Nanobody design against a Bacteroidota DUF493 domain-containing protein

Target sequence: MEPSQFRDLLNENNAWPSVYMFKFICPSDASTIAEVKGLFQGEISDLVMRDSSNGNYVSITIKTRVHDAGEVITYYEKASHIKGLMAL

Starting nanobody: QVQLQESGGGLVQAGGSLRLSCAASGTISSIDTMGWYRQAPGKERELVASITRHAAIRYADSVKGRFTISRDNAKNTVYLQMNSLKPEDTAVYYCAVLVLLDLDSFEPKEYWGQGTQVTVSS

A model of the two together, with the target as the first chain:
């Protein structure tokens, strides 16, 4: 899959603007969690965190308003630079 | 356990093209990042290109415009199309994947292929 194909999938499955849900997995570490939250800078509509079974990782679910597929792609691109972070 | 199967390496003249493939198989809940690294003799291993499951792509500066990474999520396969090859691209190319094996622990695991030789003759 290439970026244009992902954009097409986003447009096929969503109407814009909308509230989009992001799910991340990262180390259970305050600085990494702060980096994830910082990507969204005051635009978080909902945030849910859940510890892994052994406590070493956390899942972070963030809902935010987005205006188009490009905004979603930009969030994923920025998230890809955070060490140890995976996007589901 | 995850197994990686690389293919597509070989010998090619400068200016030529090769397409590398790497397929991941085994016990996998999800694959996050897939990528290609290379190591030339006497040099450190370096990132060539990587792609996330949401198509966030990175390239080394030395390959931008010449190499294209893509992935097929249904086949758990990553590709590297290498065009306009130069002798400086000669290296062993390694596939690497970052996976989640299970969704309770969220423990990420990094797997590496055995490497495939790419040789670009002048």

The site spans the target's N-terminus, a helical patch from Y76 to H81, the C-terminal residues M86 to L88, and a strand-and-loop surface around I25, S53 and Y57. The nanobody's CDR2 faces the helices and L88, CDR1 meets M86 and A87, and CDR3 reaches from M86 across the strands. Numbering runs sequentially along each chain, and every swap is in the binder. All structures and binding effects here are model predictions, not experimental findings.

1. A56->G is predicted to reduce affinity. The alanine's methyl rests against target E77, whereas glycine makes no stable contact, and binder E107 also loses target Y57. Removing the methyl probably costs packing and loosens CDR2.

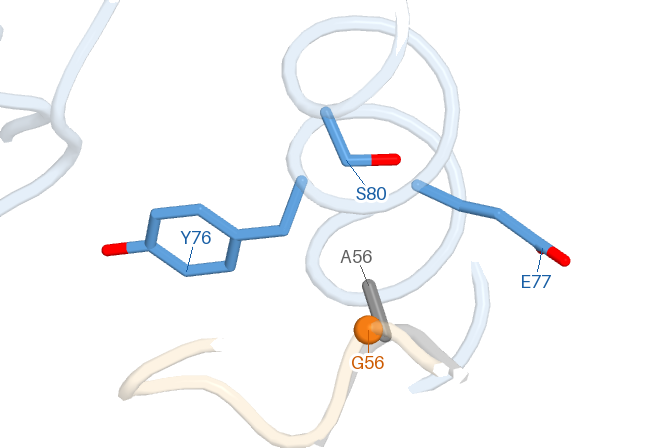
A56->G near target Y76, E77 and S80, with the old side chain gray, the new one orange and target residues blue. Here and below, any dashes link polar atoms that lie close in one sampled model; the text follows the consensus of the predictions, so the two can differ.

2. For R58->L with S105->P, the predicted result is a large loss relative to the running best, still the starting design. Binder R58 lies against target H81, while S105 only grazes the target's S52 to N54 loop and Y57. The variant cannot be placed reliably, so lost polarity and proline's backbone constraint both remain possible causes.

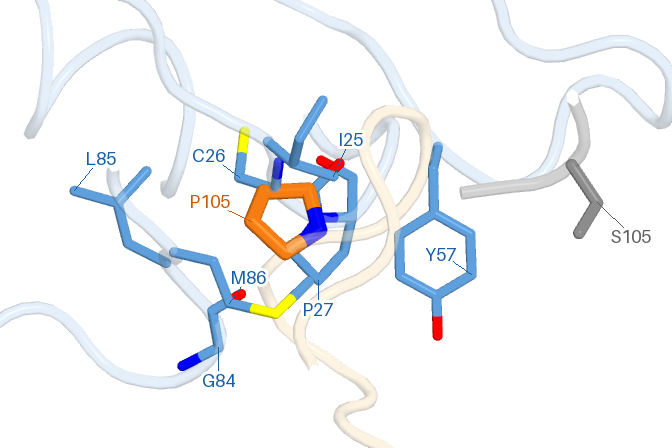
S105->P near target I25, Y57 and M86, with the variant laid onto the earlier design's pose.

3. Against the target, H54->L with A56->N makes for a much worse predicted binder. Binder H54 nestles among target F6, Y76, A87 and L88 and hydrogen-bonds to the L88 backbone, which a leucine side chain cannot do. Asparagine adds polarity where alanine touched target E77. With no dependable pose, their effects cannot be separated.

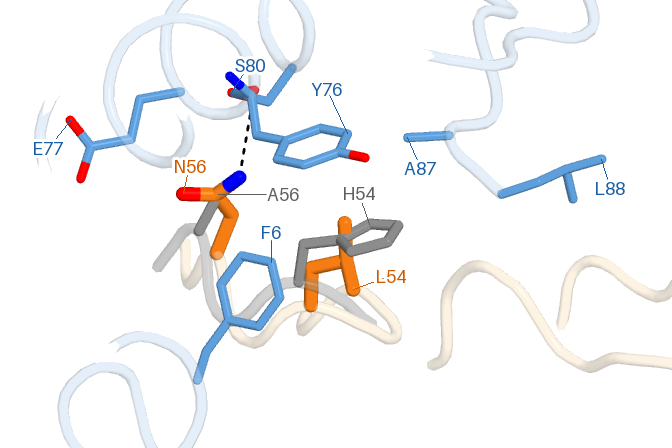
H54->L and A56->N with target F6, Y76, E77 and L88.

4. Introducing R53->H and R58->Y sharply lowers predicted affinity. The two arginines lean on target L88 and H81, respectively. Stiff rings may fit poorly where flexible chains lay, but the model settles on no convincing complex to test that idea.

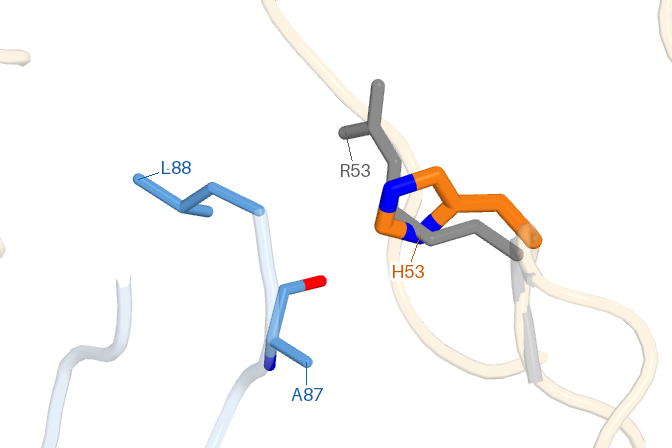
R53->H beside target A87 and L88.

5. The binder with A56->H and R58->Q should bind less avidly than the running best. The histidine trades target E77 for packing and a hydrogen bond with S80, while the glutamine lets go of target H81. The new bond evidently does not make up for what the pair gives away.

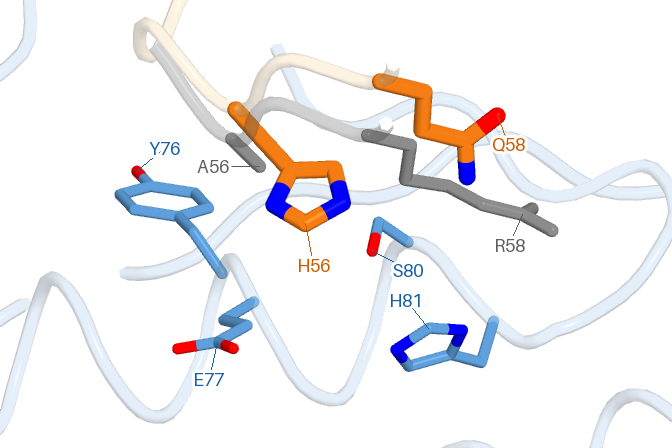
A56->H and R58->Q with target Y76, E77, S80 and H81.

6. Given T52->V and S105->R, the variant is expected to fall far short of the running best. Binder T52 just brushes target S80, and binder S105 is equally peripheral. No trustworthy pose emerges, and such light contacts do not explain the loss, although the missing hydroxyls or arginine's bulk could matter.

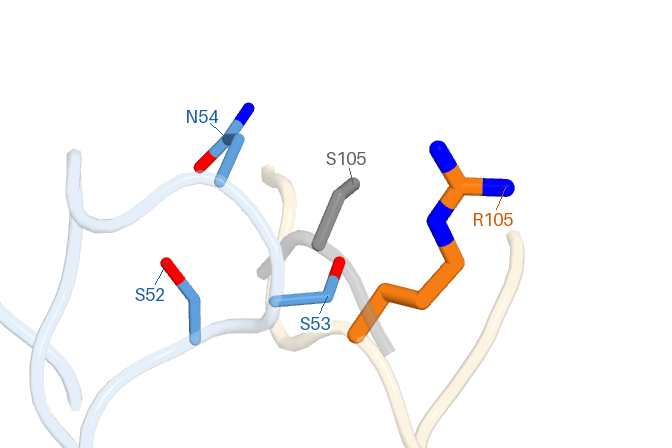
S105->R beside target S52, S53 and N54.

7. H54->F with R58->K is predicted to be affinity-reducing. Phenylalanine keeps the histidine's neighbours but loses the hydrogen bond to the target's L88 backbone, and the shorter lysine only skims target S80 and H81. Binder L100 gains contact with target L88, apparently too little to compensate.

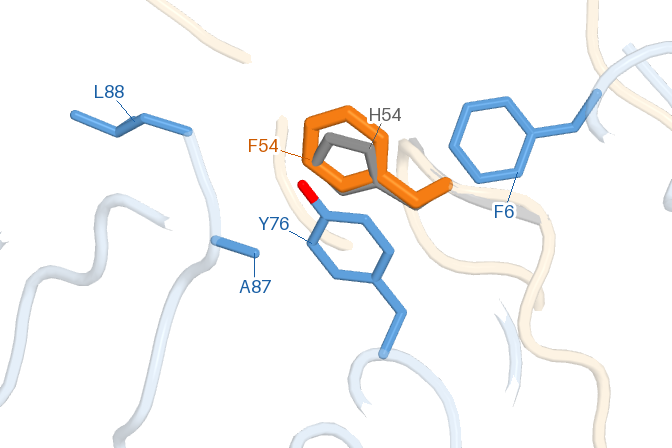
H54->F among target F6, Y76, A87 and L88.

8. For D32->R, computed binding shows a loss relative to the running best. The aspartate sits against target M86 and hydrogen-bonds to the A87 backbone; arginine gives up both and reaches L88 instead. As a lone swap, it suggests that this position needs a short polar group within reach of that backbone.

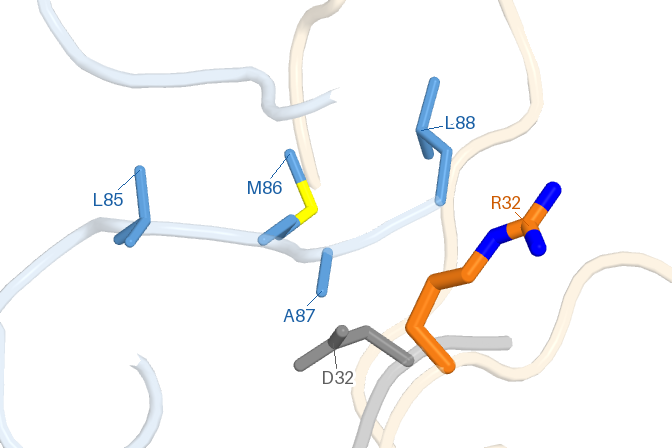
D32->R beside target L85, M86, A87 and L88.

9. D32->N with R53->I makes for a better predicted binder. Asparagine preserves the contact with target M86 and the A87 backbone bond, without the charge. Isoleucine withdraws from target L88 and only grazes M1 and A87, while binder L100 picks up L88. Neutral residues may suit this largely nonpolar tail, though neither swap can take the credit alone. Both carry forward in the new running best.

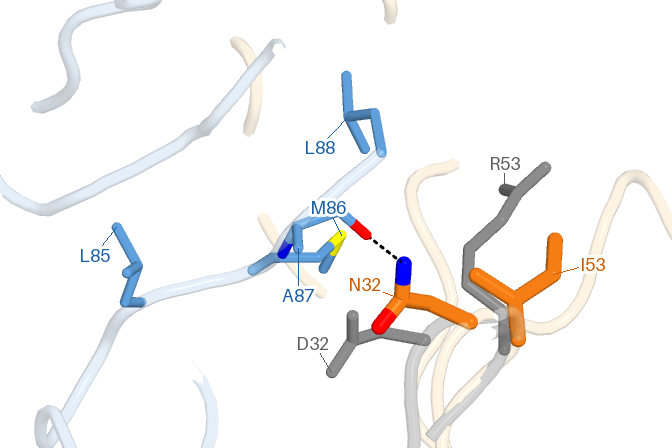
D32->N and R53->I beside target L85, M86, A87 and L88.

10. Introducing I53->G and D104->V greatly lowers predicted affinity. Binder I53 contributes little direct contact, and D104 hydrogen-bonds to target S53 through its main chain. Valine could in principle keep those bonds, but the variant has no reliable pose. Altered loop conformations, from flexible glycine or beta-branched valine, are a plausible cause.

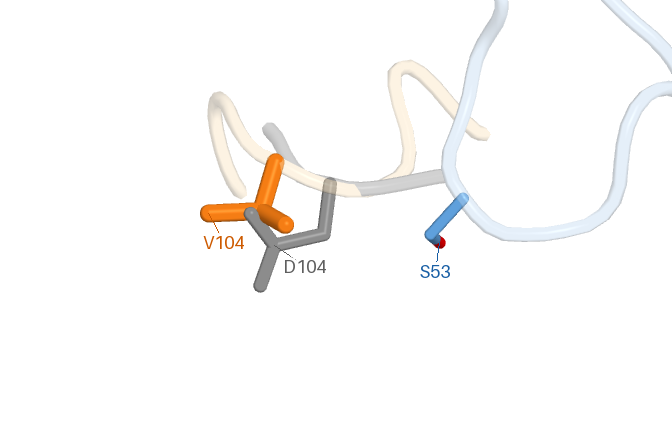
D104->V beside target S53.

11. The binder with D104->Y and E107->R should bind far less avidly than the running best. Binder D104 holds target S53, and E107 lies against target Y57. The pair removes two negative charges and adds a positive one, along with bulk. Without a credible pose, charge and crowding cannot be told apart.

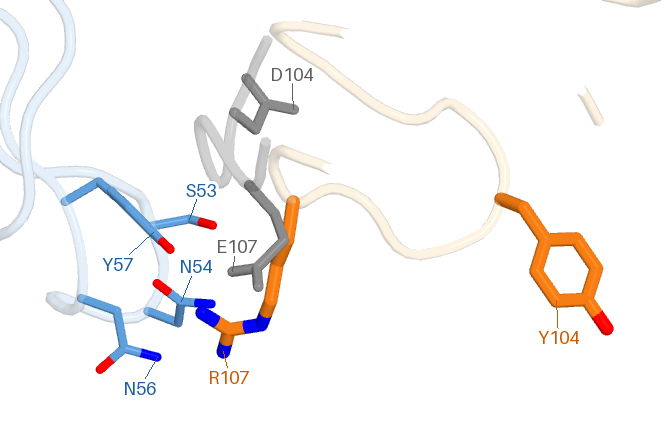
D104->Y and E107->R near target S53, N54, N56 and Y57, with the variant laid onto the earlier design's pose.

12. Given L98->R and P108->Q, the variant is expected to surpass the running best. Arginine keeps the leucine's contact with target M86, presumably through its aliphatic stem. Proline was touching target Y57 and M86; glutamine retains only M86. Binder E107 now hydrogen-bonds to target N54, perhaps because the pair lets CDR3 settle differently. Both swaps join the running best.

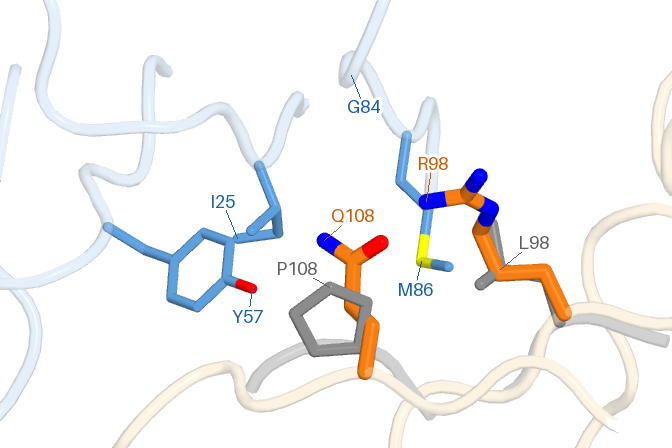
L98->R and P108->Q with target I25, Y57, G84 and M86.

13. L100->F with F106->Y is predicted to reduce affinity severely. The new phenylalanine adds target I25 to the leucine's M86 and L88 contacts, but the tyrosine keeps only target I25 and Y57, losing S52, V58 and S59. Binder S105 gains hydrogen bonds to target S52 and S53 without rescuing the design. The added hydroxyl, or crowding between the rings, may unseat residue 106.

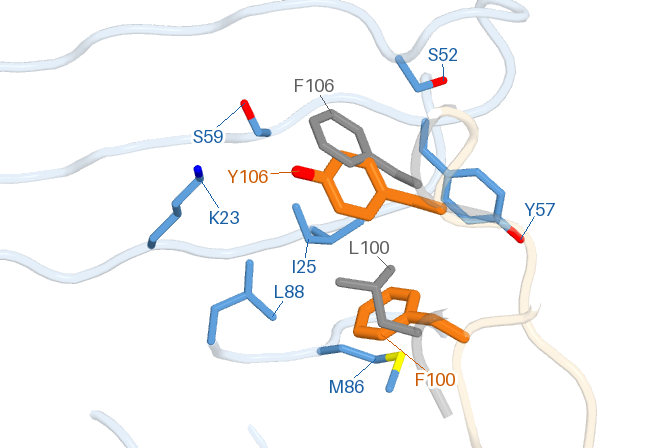
L100->F and F106->Y with target I25, S52, Y57, S59, M86 and L88.

14. For R58->K with L100->G, the modelled result is a large loss against the running best. Binder R58 by now hydrogen-bonds to target H81; lysine stays against H81 but bonds to the S80 backbone instead. Glycine abandons target L88 and scarcely reaches M86, and binder A55 loses target E2. The missing leucine looks the likelier cause, though it is not tested alone.

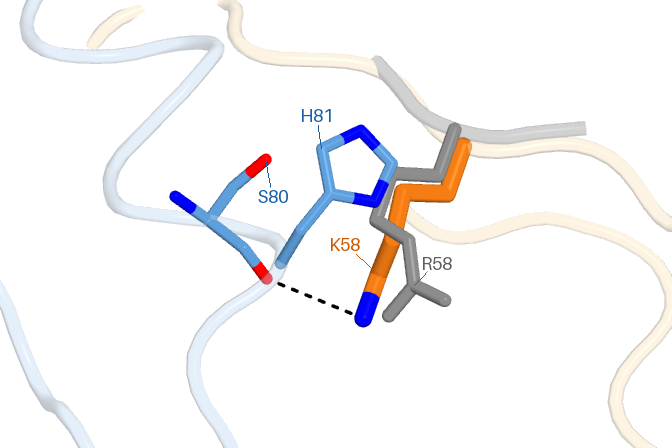
R58->K beside target S80 and H81.

15. N32->S with E107->N makes for a much worse predicted binder. Serine still touches target M86 but loses the A87 backbone bond, and the new asparagine loses the bond to target N54, merely brushing it and Y57. Both replacements are polar but shorter, so insufficient reach is a reasonable reading.

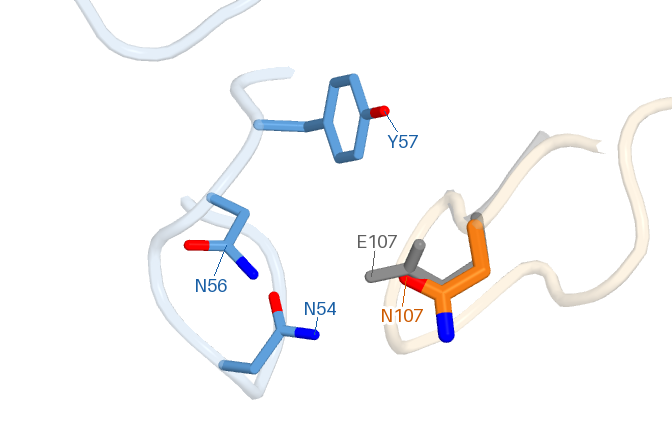
E107->N near target N54, N56 and Y57.

16. Introducing S29->R leaves predicted affinity about where it was. Neither serine nor arginine makes lasting contact with the target from this CDR1 position, which probably explains the indifference. The running best keeps its serine.

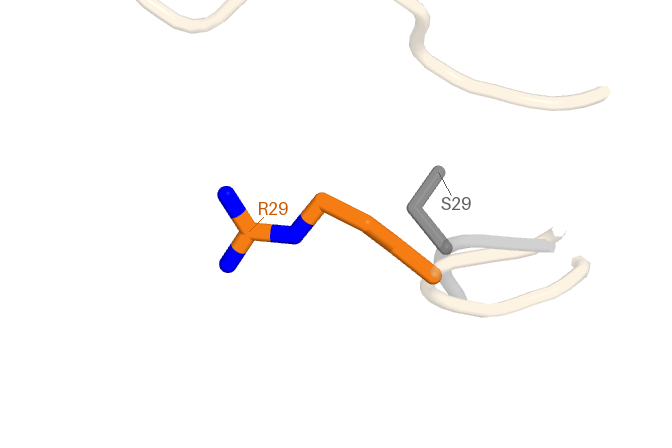
S29->R, with no target residue close enough to be drawn.

17. The binder with H54->F and S105->T should bind far less avidly than the running best. Phenylalanine again fills the histidine's pocket without bonding to the target's L88 backbone. Threonine presses against target N54, which serine only grazed, and binder E107 loses its bond to that residue, possibly as a result. Binder L100 gains target I25, but the pair has cost polar contacts in both CDR2 and CDR3.

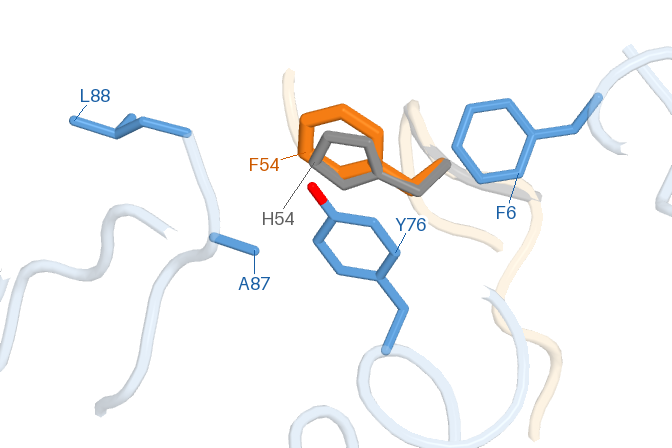
H54->F with target F6, Y76, A87 and L88.

18. Given A56->V, the variant is expected to outdo the running best. Valine keeps the alanine's contact with target E77 and extends to Y76. Together with the glycine result, this suggests that the helix rewards a little more compact, nonpolar bulk here. The swap is kept.

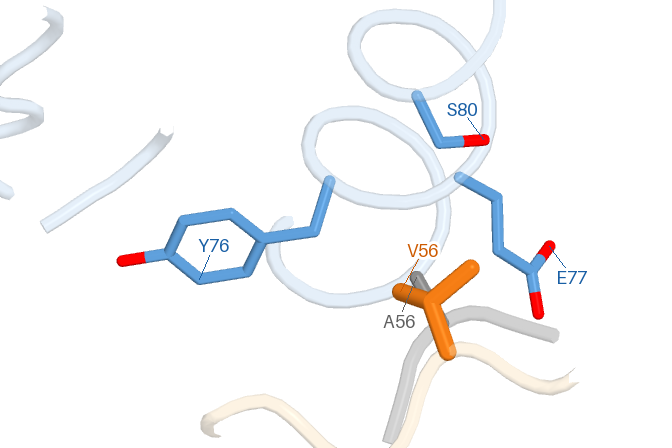
A56->V against target Y76, E77 and S80.

The overall best carries D32->N, R53->I, A56->V, L98->R and P108->Q. It is predicted to bind far better than the start, with a confidently modelled interface.

Final nanobody: QVQLQESGGGLVQAGGSLRLSCAASGTISSINTMGWYRQAPGKERELVASITIHAVIRYADSVKGRFTISRDNAKNTVYLQMNSLKPEDTAVYYCAVRVLLDLDSFEQKEYWGQGTQVTVSS

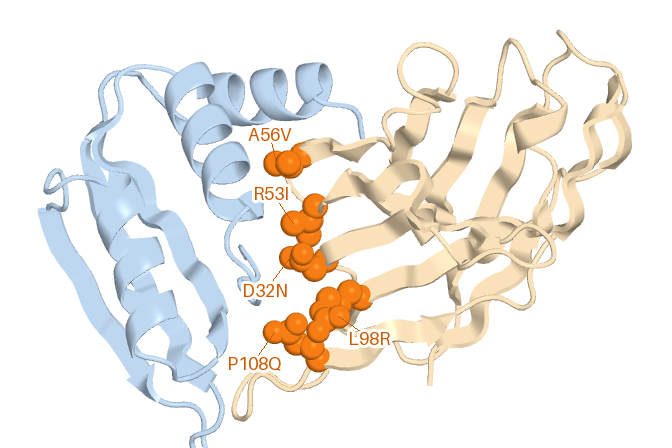
The final complex, with the target pale blue, the binder pale orange and side chains that differ from the start as orange spheres.

What the predictions favor is close packing around the target's C-terminal tail, secured by hydrogen bonds to its backbone. Binder position 32 wants a short polar group that reaches target A87, as asparagine and aspartate do. Position 54 favors histidine, which fits among target F6, Y76, A87 and L88 and finally bonds to both Y76 and L88. Position 56 favors a compact hydrophobe against target Y76 and E77, and valine is the only gain isolated to one swap. Binder A55 and I57 cover target P3, while the R71 backbone pairs with target M1.

In CDR3, the predictions favor leucine at 100 over target M86 and L88, with the long chains of R98 and Q108 also against M86. They favor a plain phenyl ring at 106 across the target's strands, the D104 backbone bonded to target S53, and a glutamate at 107 long enough to reach target N54.

The clearest things to avoid are arginine at 32 and glycine at 56. Replacing binder H54, R58, L100, D104, S105, F106 or E107 also accompanies predicted losses, but always in paired swaps, so those warnings are less certain. That applies especially to R58, which is not among the final contacts.